# Designing a Minibinder Against a DUF6406 Domain-Containing Protein

The target is a DUF6406 domain-containing protein from unclassified *Streptomyces*.

Target sequence: MTSEVRMRTGVPAAFGDIDFILAHVQVREGHAPLASFTVVADEEQDYDLVPGDTFLVRGETWVFDRVQDVPDRGRYVVLKHVE

Starting binder sequence: SMLQKYKLAFRKEVKVFEKNKPYVPPDIVKKLEEMLKELQPMLKELEKNFDPKEFEKFIAKLQEHISILNEALA

Folding the sequences together gives this model.
């Protein structure tokens, strides 16, 4: 079972008691998209990552999986909890 | 609380705007700055006296700020 969080800018997302705030996604031709987001767990931590990058939340590995453009709904950043 | 989560989202939007301001047309910068001047007292009043209808207005205006900035940076 894959645990994932989908974020769009300005809309707080949650996974249990962990909050995710997407601030910005920079998309440039010929470059990987750069997502700037904050994770609030025991403390607030800011990240600037591209797809494939990993990060730790309470010692557990998460990955920035992809940017997903959904017609008429907008751009989402998808994060996955790696078992 | 949901108010505290959106307060954080607002704080992060301000940081993104300030970082990217040099890449935004001046007339759009002025509009975005005027919107921030409206958003800040809305947030302070919500922290003092929470009202769900005023909270929805705050969220809508914050998301409008985000949308305008994203379009300007696209």
């Amino acid at each position: 079972m894959t645990s994932e969080v989908r974020m769009r800018t300005g809309v707080p997302a949650a996974f249990g008691d962990i909050d995710f705030i997407l601030a910005h996604v920079q998309v440039r031709e010929g470059h990987a998209p750069l997502a700037s987001f904050t994770v609030v767990a025991d403390e607030e931590q800011d990240y600037d990552l591209v797809p494939g990058d990993t990060f730790l939340v309470r010692g557990e590995t998460w990955v920035f999986d992809r940017v997903q453009d959904v017609p008429d709904r907008g751009r989402y950043v998808v994060l996955k909890h790696v078992e | 609380s949901m108010l505290q989560k959106y307060k954080l989202a607002f704080r992060k939007e301000v940081k993104v705007f300030e970082k990217n301001k040099p890449y935004v047309p001046p007339d759009i910068v002025k509009k975005l700055e005027e919107m921030l001047k409206e958003l800040q007292p809305m947030l302070k009043e919500l922290e003092k006296n929470f009202d769900p209808k005023e909270f929805e207005k705050f969220i809508a205006k914050l998301q409008e700020h985000i949308s305008i900035l994203n379009e300007a940076l696209a």

The structures and effects described here were computed by a structure prediction model, not measured, and may not reflect real binding.

## K5Y and K12R

The starting design served as the first working design. In its helix 1, K5 packed against P12 and D19 of the target and formed a salt bridge with D19. K12 hydrogen-bonded to T38 and formed salt bridges with E44 and D46. The first candidate carried two replacements, K5Y and K12R.

Together they were predicted to diminish binding greatly, so the working design stayed as it was. Neither new side chain was placed with confidence. Tyrosine carries no charge to pair with D19, whereas arginine keeps lysine's positive charge, so K5Y may be the likelier culprit, but the pair was not separated.

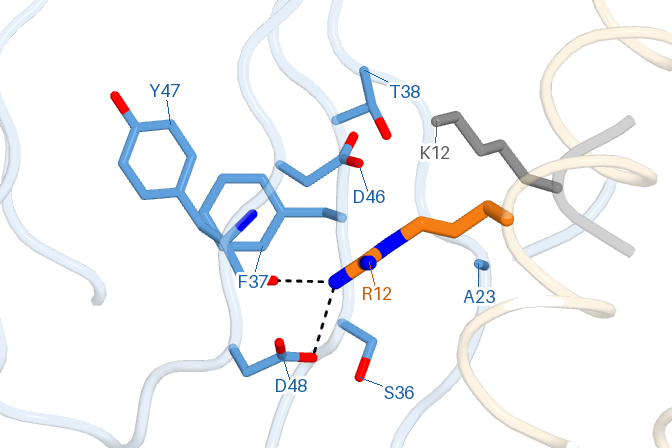
K12R in helix 1 near target residues T38 and D46, with the old side chain in gray, the new one in orange and the target in blue. Each close-up shows one of several predicted models, with close polar atoms joined by dashes; only those that persist from model to model count as bonds in the text.

## N20L and L36G

N20, near the end of helix 1, and L36, in helix 2, both lacked a steady contact with the target. This candidate combined N20L with L36G.

The pair was predicted to boost binding, and both replacements were carried forward. L20 now packed against H24, while G36 still touched nothing on the target. Elsewhere, the binder's A9 met G10, and the Q63 side chain hydrogen-bonded to the backbone of G10. Leucine's hydrophobic surface may have helped beside H24, though L36G cannot be ruled in or out.

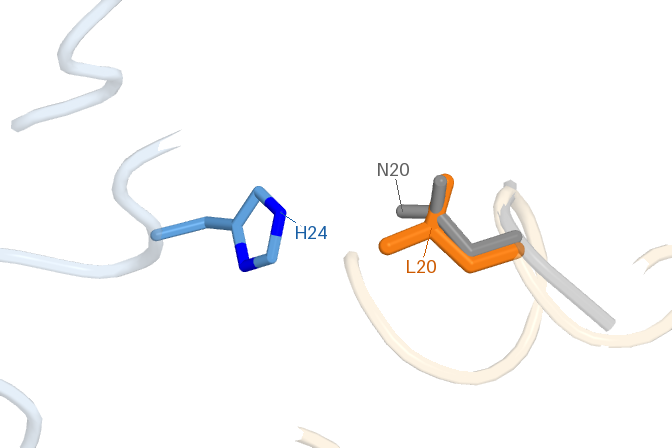
N20L in helix 1 beside target residue H24.

## Y6E

Y6, in helix 1, packed against P12 in a target loop. The next candidate made a single replacement, Y6E.

It was predicted to diminish binding greatly, and Y6 was kept. E6 had no reliable placement. With only one change, the loss can be assigned to this position: glutamate probably cannot replace the broad aromatic surface that tyrosine offered to proline.

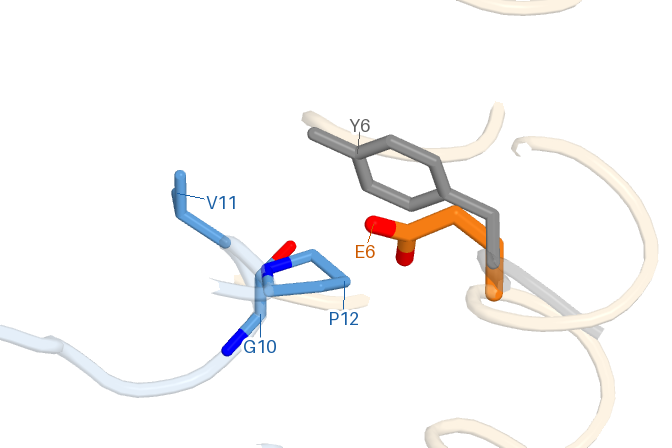
Y6E in helix 1 near target residues G10, V11 and P12.

## A9K and L20D

A9 packed against the target's G10, and L20 against H24. A9K and L20D were tried together.

Binding was predicted to fall sharply, so neither was kept. The model settled on no trustworthy position for either side chain. One plausible reason is that long, charged lysine did not fit where small alanine had sat against G10, but the effect of L20D was not isolated.

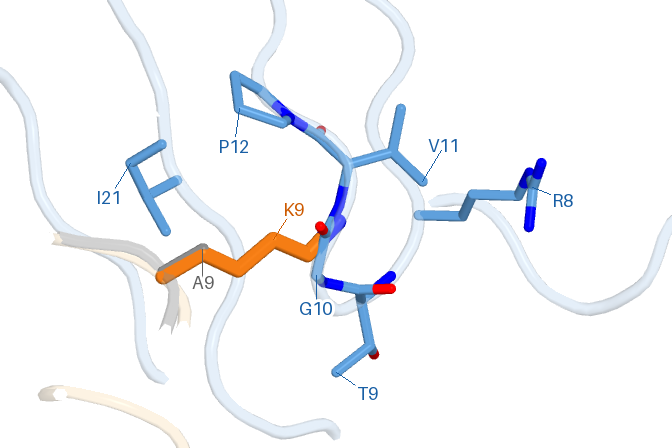
A9K, laid onto the earlier design's pose, near target residues G10 and I21.

## E13Y

E13, in helix 1, made only slight contact with A23. One replacement, E13Y, was tested.

It was predicted to boost binding, and Y13 joined the working design. The new side chain grazed T9 as well as A23. Y6 gained contact with V11 and A9 with I21, while V16 lost A23 and Q63 lost its hydrogen bond to the G10 backbone. The benefit belongs to this replacement, but such light contacts do not fully explain it.

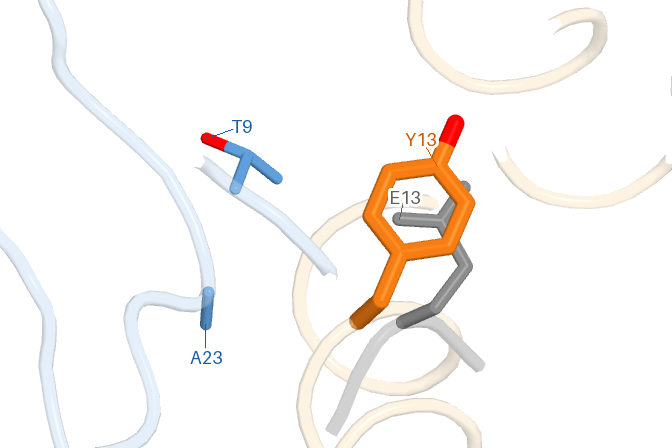
E13Y in helix 1 near target residues T9 and A23.

## K12G and Y13F

K12 packed against T38 and E44 and held salt bridges with E44 and D46; Y13 brushed T9 and A23. The candidate paired K12G with Y13F.

A large drop in binding was predicted, leaving the working design unchanged. G12 and F13 each retained only slight contact with A23. K15 gained a salt bridge with D46, evidently without making up the loss. Glycine has no side chain to bear a charge, which probably mattered next to two acidic residues, although Y13F may have contributed.

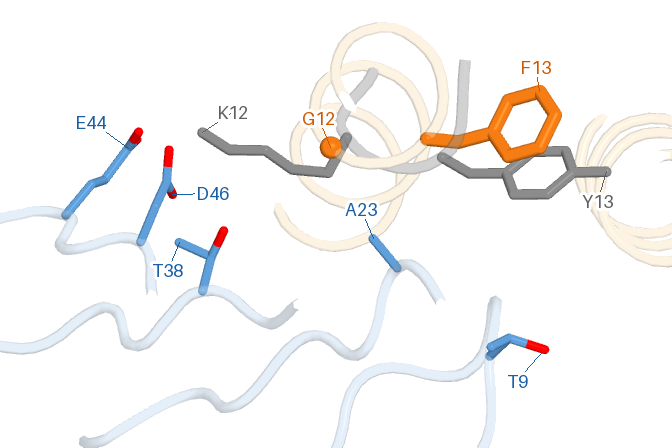
K12G and Y13F in helix 1 near target residues T9, A23, T38, E44 and D46.

## L20P and I66L

L20 packed against H24, and I66, in helix 3, against T9. The replacements were L20P and I66L.

The candidate was predicted to bind far more weakly and was set aside. P20 lost steady contact with the target, whereas L66 still packed against T9. Proline tends to disrupt helices, so L20P is the more suspect change, though this remains an inference.

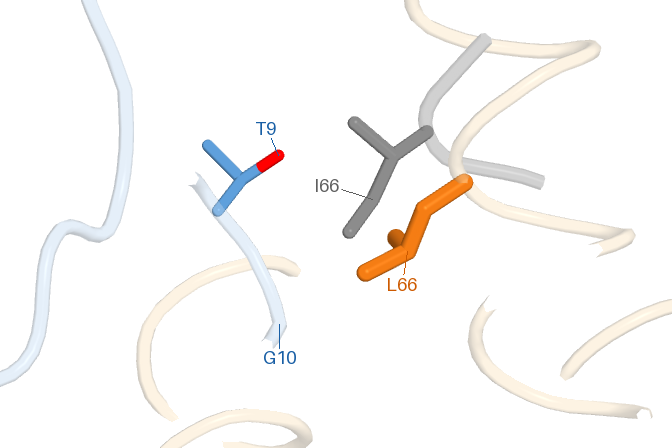
I66L in helix 3 near target residues T9 and G10.

## K5E and L20I

K5 again paired with D19 and packed against P12, while L20 lay against H24. This candidate carried K5E and L20I.

It was predicted to diminish binding greatly, and both original residues stayed. Neither replacement settled into a dependable position. Glutamate would put a negative charge near negatively charged D19, a likely source of repulsion; the share due to L20I is unknown.

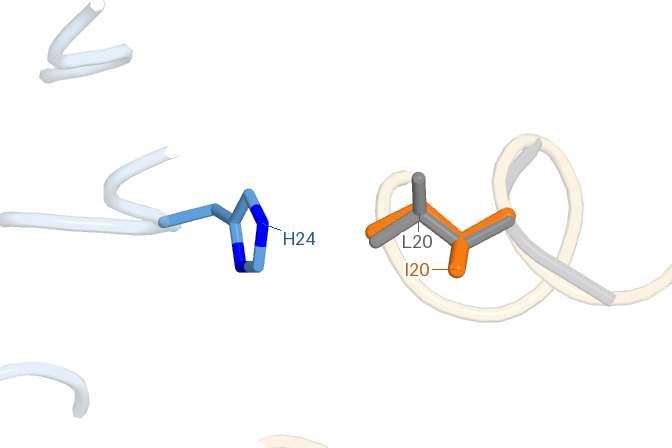
L20I, laid onto the earlier design's pose, beside target residue H24.

## Y6W and L32Q

Y6 now packed against V11 and P12. L32, in helix 2, had no steady target contact. Y6W and L32Q were introduced together.

Binding was predicted to diminish greatly, so the working design stood. Yet W6 packed against G10, V11 and P12, one residue more than tyrosine had, and Q32 remained clear of the target. A9 lost I21. These contacts do not explain the size of the drop, and either replacement could be responsible.

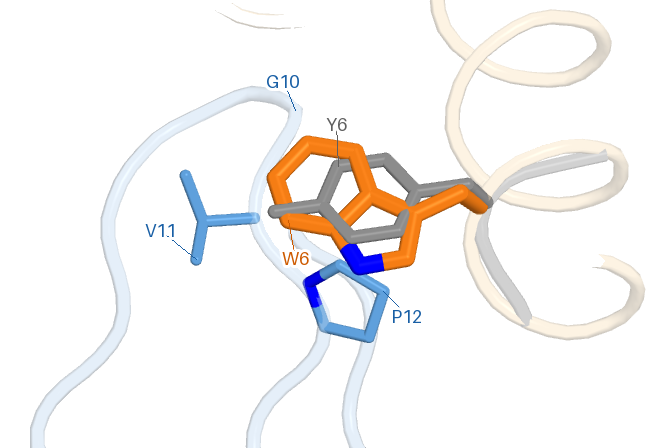
Y6W in helix 1 near target residues G10, V11 and P12.

## K12M and V16T

K12 supplied its salt bridges to E44 and D46, and V16, one turn further along helix 1, packed against H24. The candidate combined K12M with V16T.

A severe loss of binding was predicted, and neither was adopted. M12 packed against I21 and T38, and T16 kept its contact with H24. Since methionine is uncharged, the missing salt bridges are the likeliest reason.

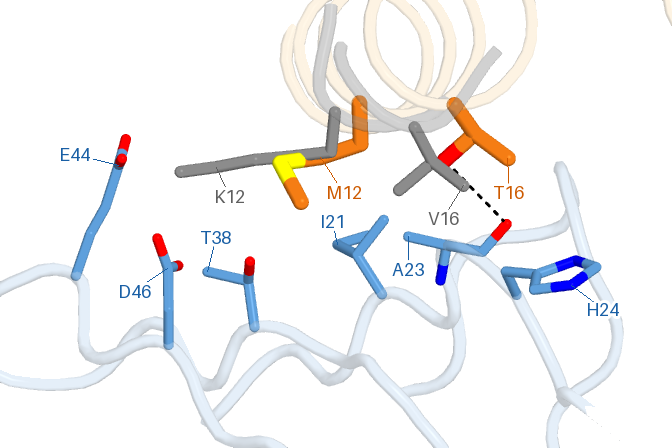
K12M and V16T in helix 1 near target residues I21, H24, T38, E44 and D46.

## Q63K and N70F

In helix 3, the Q63 side chain hydrogen-bonded to R8 and to the backbone of T9, while N70 lightly touched H24. Q63K and N70F were tried together.

The candidate was predicted to diminish binding, plainly but not drastically, and was not kept. F70 gained packing against T9 and H24, but K63 sat close to R8. Repulsion between those two positive charges may have outweighed the added packing.

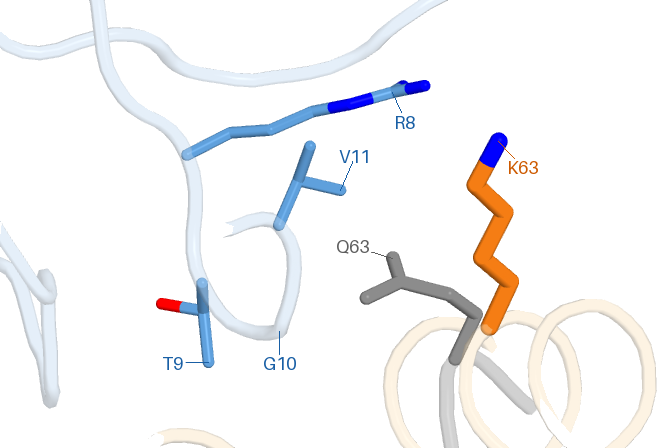
Q63K in helix 3 near target residues R8, T9 and G10.

## Y13F and L20F

Y13 grazed T9 and A23, and L20 packed against H24. Both became phenylalanine: Y13F and L20F.

The prediction was a large loss of binding, so Y13 and L20 remained. F13 kept only the light touch on A23, while F20 still packed against H24. A9 lost G10 and I21, and Q63 lost its hydrogen bond to R8. Phenylalanine lacks tyrosine's hydroxyl, which may matter, but the two changes were not separated.

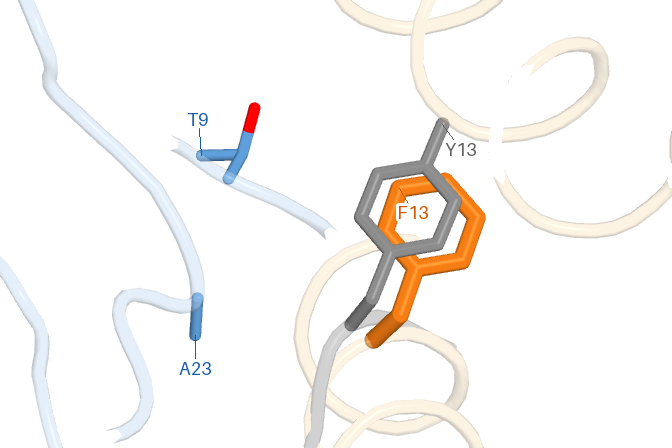
Y13F in helix 1 near target residues T9 and A23.

## R11K and V16A

R11 formed a salt bridge with E44, and V16 packed against H24. The candidate made R11K and V16A.

Predicted binding was about the same, and the working design was retained. K11 made no steady target contact, while A16 packed against A23 instead of H24. The R11 salt bridge therefore seemed dispensable in this pairing, unless V16A offset its loss.

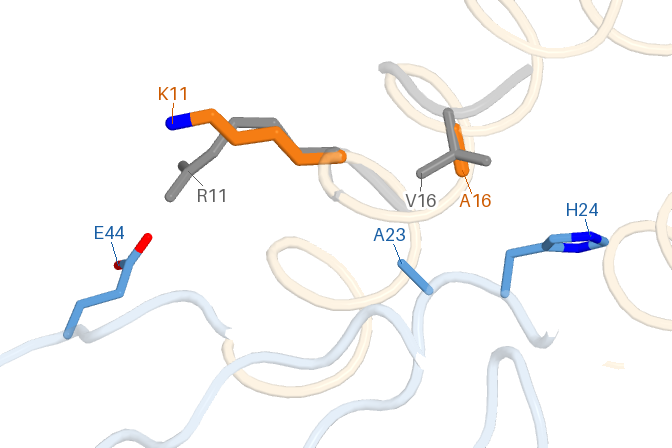
R11K and V16A in helix 1 near target residues A23, H24 and E44.

## K12S and Y13L

K12 bridged to E44 and D46, next to Y13 with its light contacts to T9 and A23. This time the replacements were K12S and Y13L.

Together they were predicted to diminish binding greatly, and neither was carried forward. S12 hydrogen-bonded to T38 but held no salt bridge, and L13 had no steady target contact. K15 again reached D46. Serine's lack of charge probably contributed, with Y13L a possible partner in the loss.

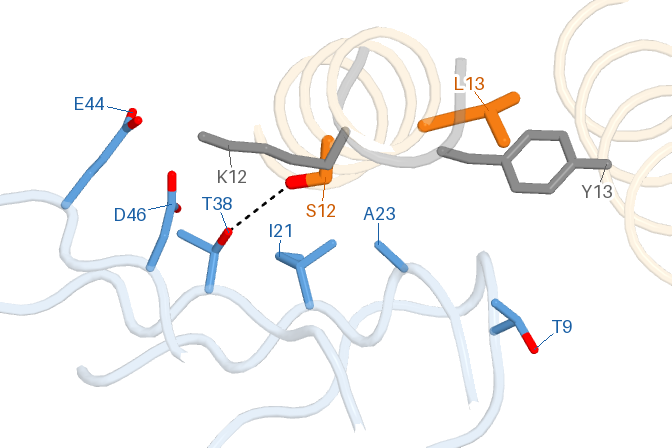
K12S and Y13L in helix 1 near target residues T9, A23, T38, E44 and D46.

## Y13R and L62F

Y13 still only grazed T9 and A23, and L62, in helix 3, lightly touched G10. The candidate contained Y13R and L62F.

It was predicted to boost binding, and both replacements entered the working design. R13 packed against T9 and its side chain hydrogen-bonded to H24 and to the backbone of A23. F62 packed against G10. M2 gained P12, although Y6 lost V11 and Q63 lost its hydrogen bonds. Arginine's hydrogen-bonding ability is a likely advantage, but the larger aromatic at position 62 may share the credit.

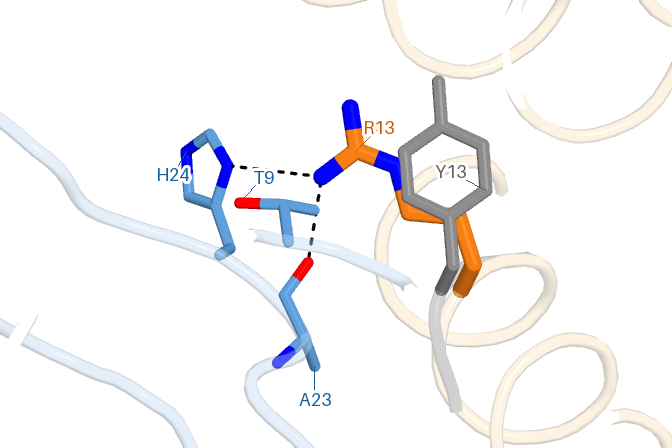
Y13R in helix 1 near target residues T9, A23 and H24.

## R13M and F62M

The newly placed R13 and F62 were next replaced together, by R13M and F62M.

Binding was predicted to diminish, though not drastically, so R13 and F62 stayed. M13 lost all steady target contact, while M62 still packed against G10. Methionine cannot reproduce arginine's charge or hydrogen bonds, which points towards position 13 without proving it.

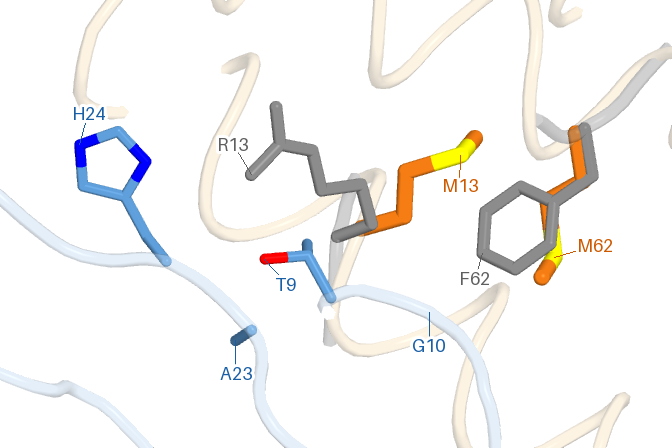
R13M in helix 1 and F62M in helix 3 near target residues T9, G10, A23 and H24.

## L8H and R13E

L8, in helix 1, packed against I21 and E44. R13 contacted T9, A23 and H24. The candidate joined L8H with R13E.

A large fall in binding was predicted, and the working design did not change. H8 kept I21 but lost E44; E13 barely reached A23. M2 and A9 also lost their packing. The more polar histidine and the reversed charge at position 13 are both plausible causes.

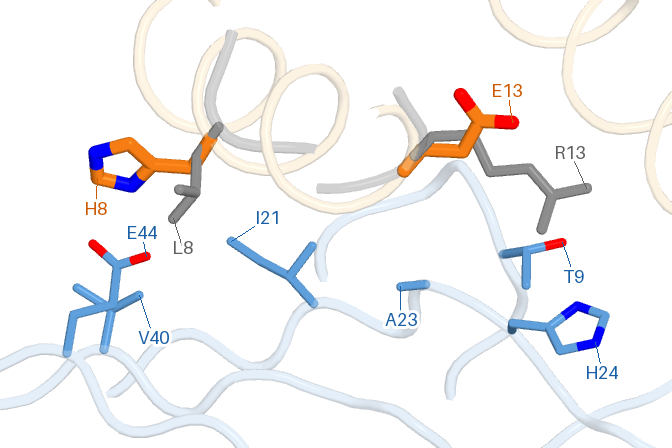
L8H and R13E in helix 1 near target residues T9, I21, A23, H24 and E44.

## F62L and I66V

On helix 3, F62 packed against G10 and I66 against T9. Both were trimmed, by F62L and I66V.

The result was a predicted loss of binding, of moderate size, and neither was kept. L62 only skimmed G10, while V66 still packed against T9. N70 gained a hydrogen bond to T9, but contacts from M2, A9 and R13 were lost. Leucine's smaller surface at position 62 is a reasonable explanation, though not an isolated one.

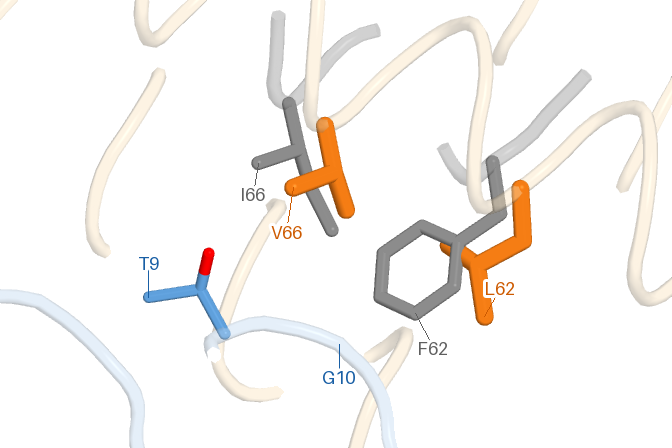
F62L and I66V in helix 3 near target residues T9 and G10.

## L20A and Q63F

L20 packed against H24, and Q63 lay lightly along R8, T9, G10 and V11. The candidate carried L20A and Q63F.

Predicted binding was essentially unchanged, so the working design was kept. A20 lost its steady contact, while F63 packed against G10 and V11. The new aromatic packing may have compensated for the lost leucine, or neither change may have mattered much.

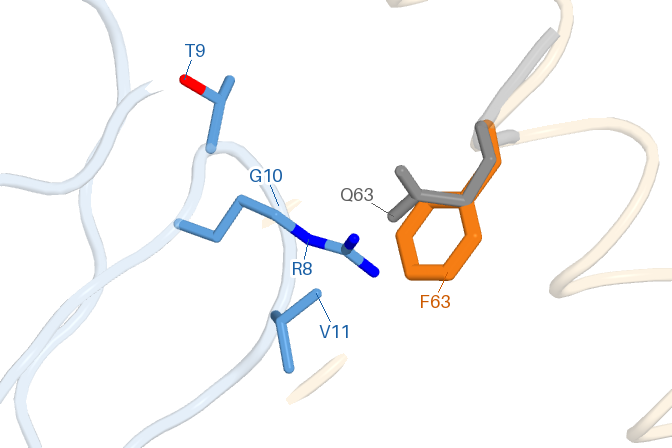
Q63F in helix 3 near target residues R8, T9, G10 and V11.

## The final design

The overall best was the working design from the Y13R and L62F trial. It differs from the start by N20L, L36G, E13R and L62F, and is predicted to bind far more strongly.

Final binder sequence: SMLQKYKLAFRKRVKVFEKLKPYVPPDIVKKLEEMGKELQPMLKELEKNFDPKEFEKFIAKFQEHISILNEALA

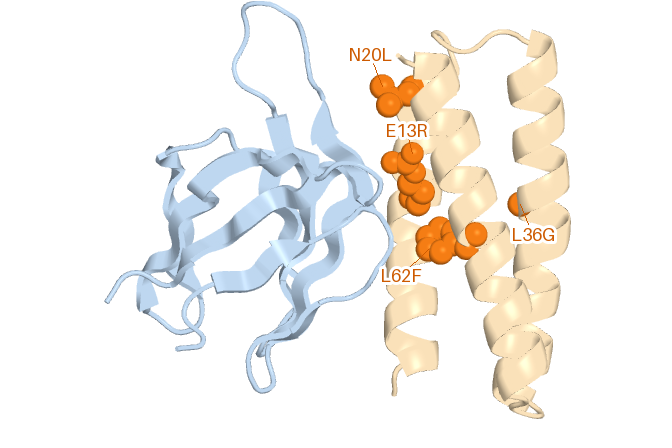
The whole final complex, with the target in pale blue, the binder in pale orange and the side chains that differ from the start as orange spheres.

## What this target wants from a binder

The predictions favor a helix 1 that places positive charge against the target's acidic residues. Lysine at position 5 suits D19, and lysine at position 12 suits E44 and D46. Every replacement tried at either position came with a large predicted loss, though always alongside a second change. R11 also pairs with E44, but appeared less critical.

Tyrosine is favored at position 6, against P12; glutamate there is the one clearly isolated loss. Position 13 favors tyrosine over glutamate, and probably arginine over tyrosine, because arginine can hydrogen-bond around A23 and H24. Small alanine at position 9 and hydrophobic leucine at position 8 fit their surroundings, although their replacements were tested only in pairs.

In helix 3, phenylalanine at position 62 appears to suit G10, and a hydrophobic residue at position 66 keeps contact with T9. Positions 16 and 20 seem more tolerant: alanine was accepted at each, in paired tests.

The things to avoid are negative charge near D19, loss of charge at position 12, and added positive charge near R8. Extra contact alone is no guarantee, as Y6W with L32Q showed.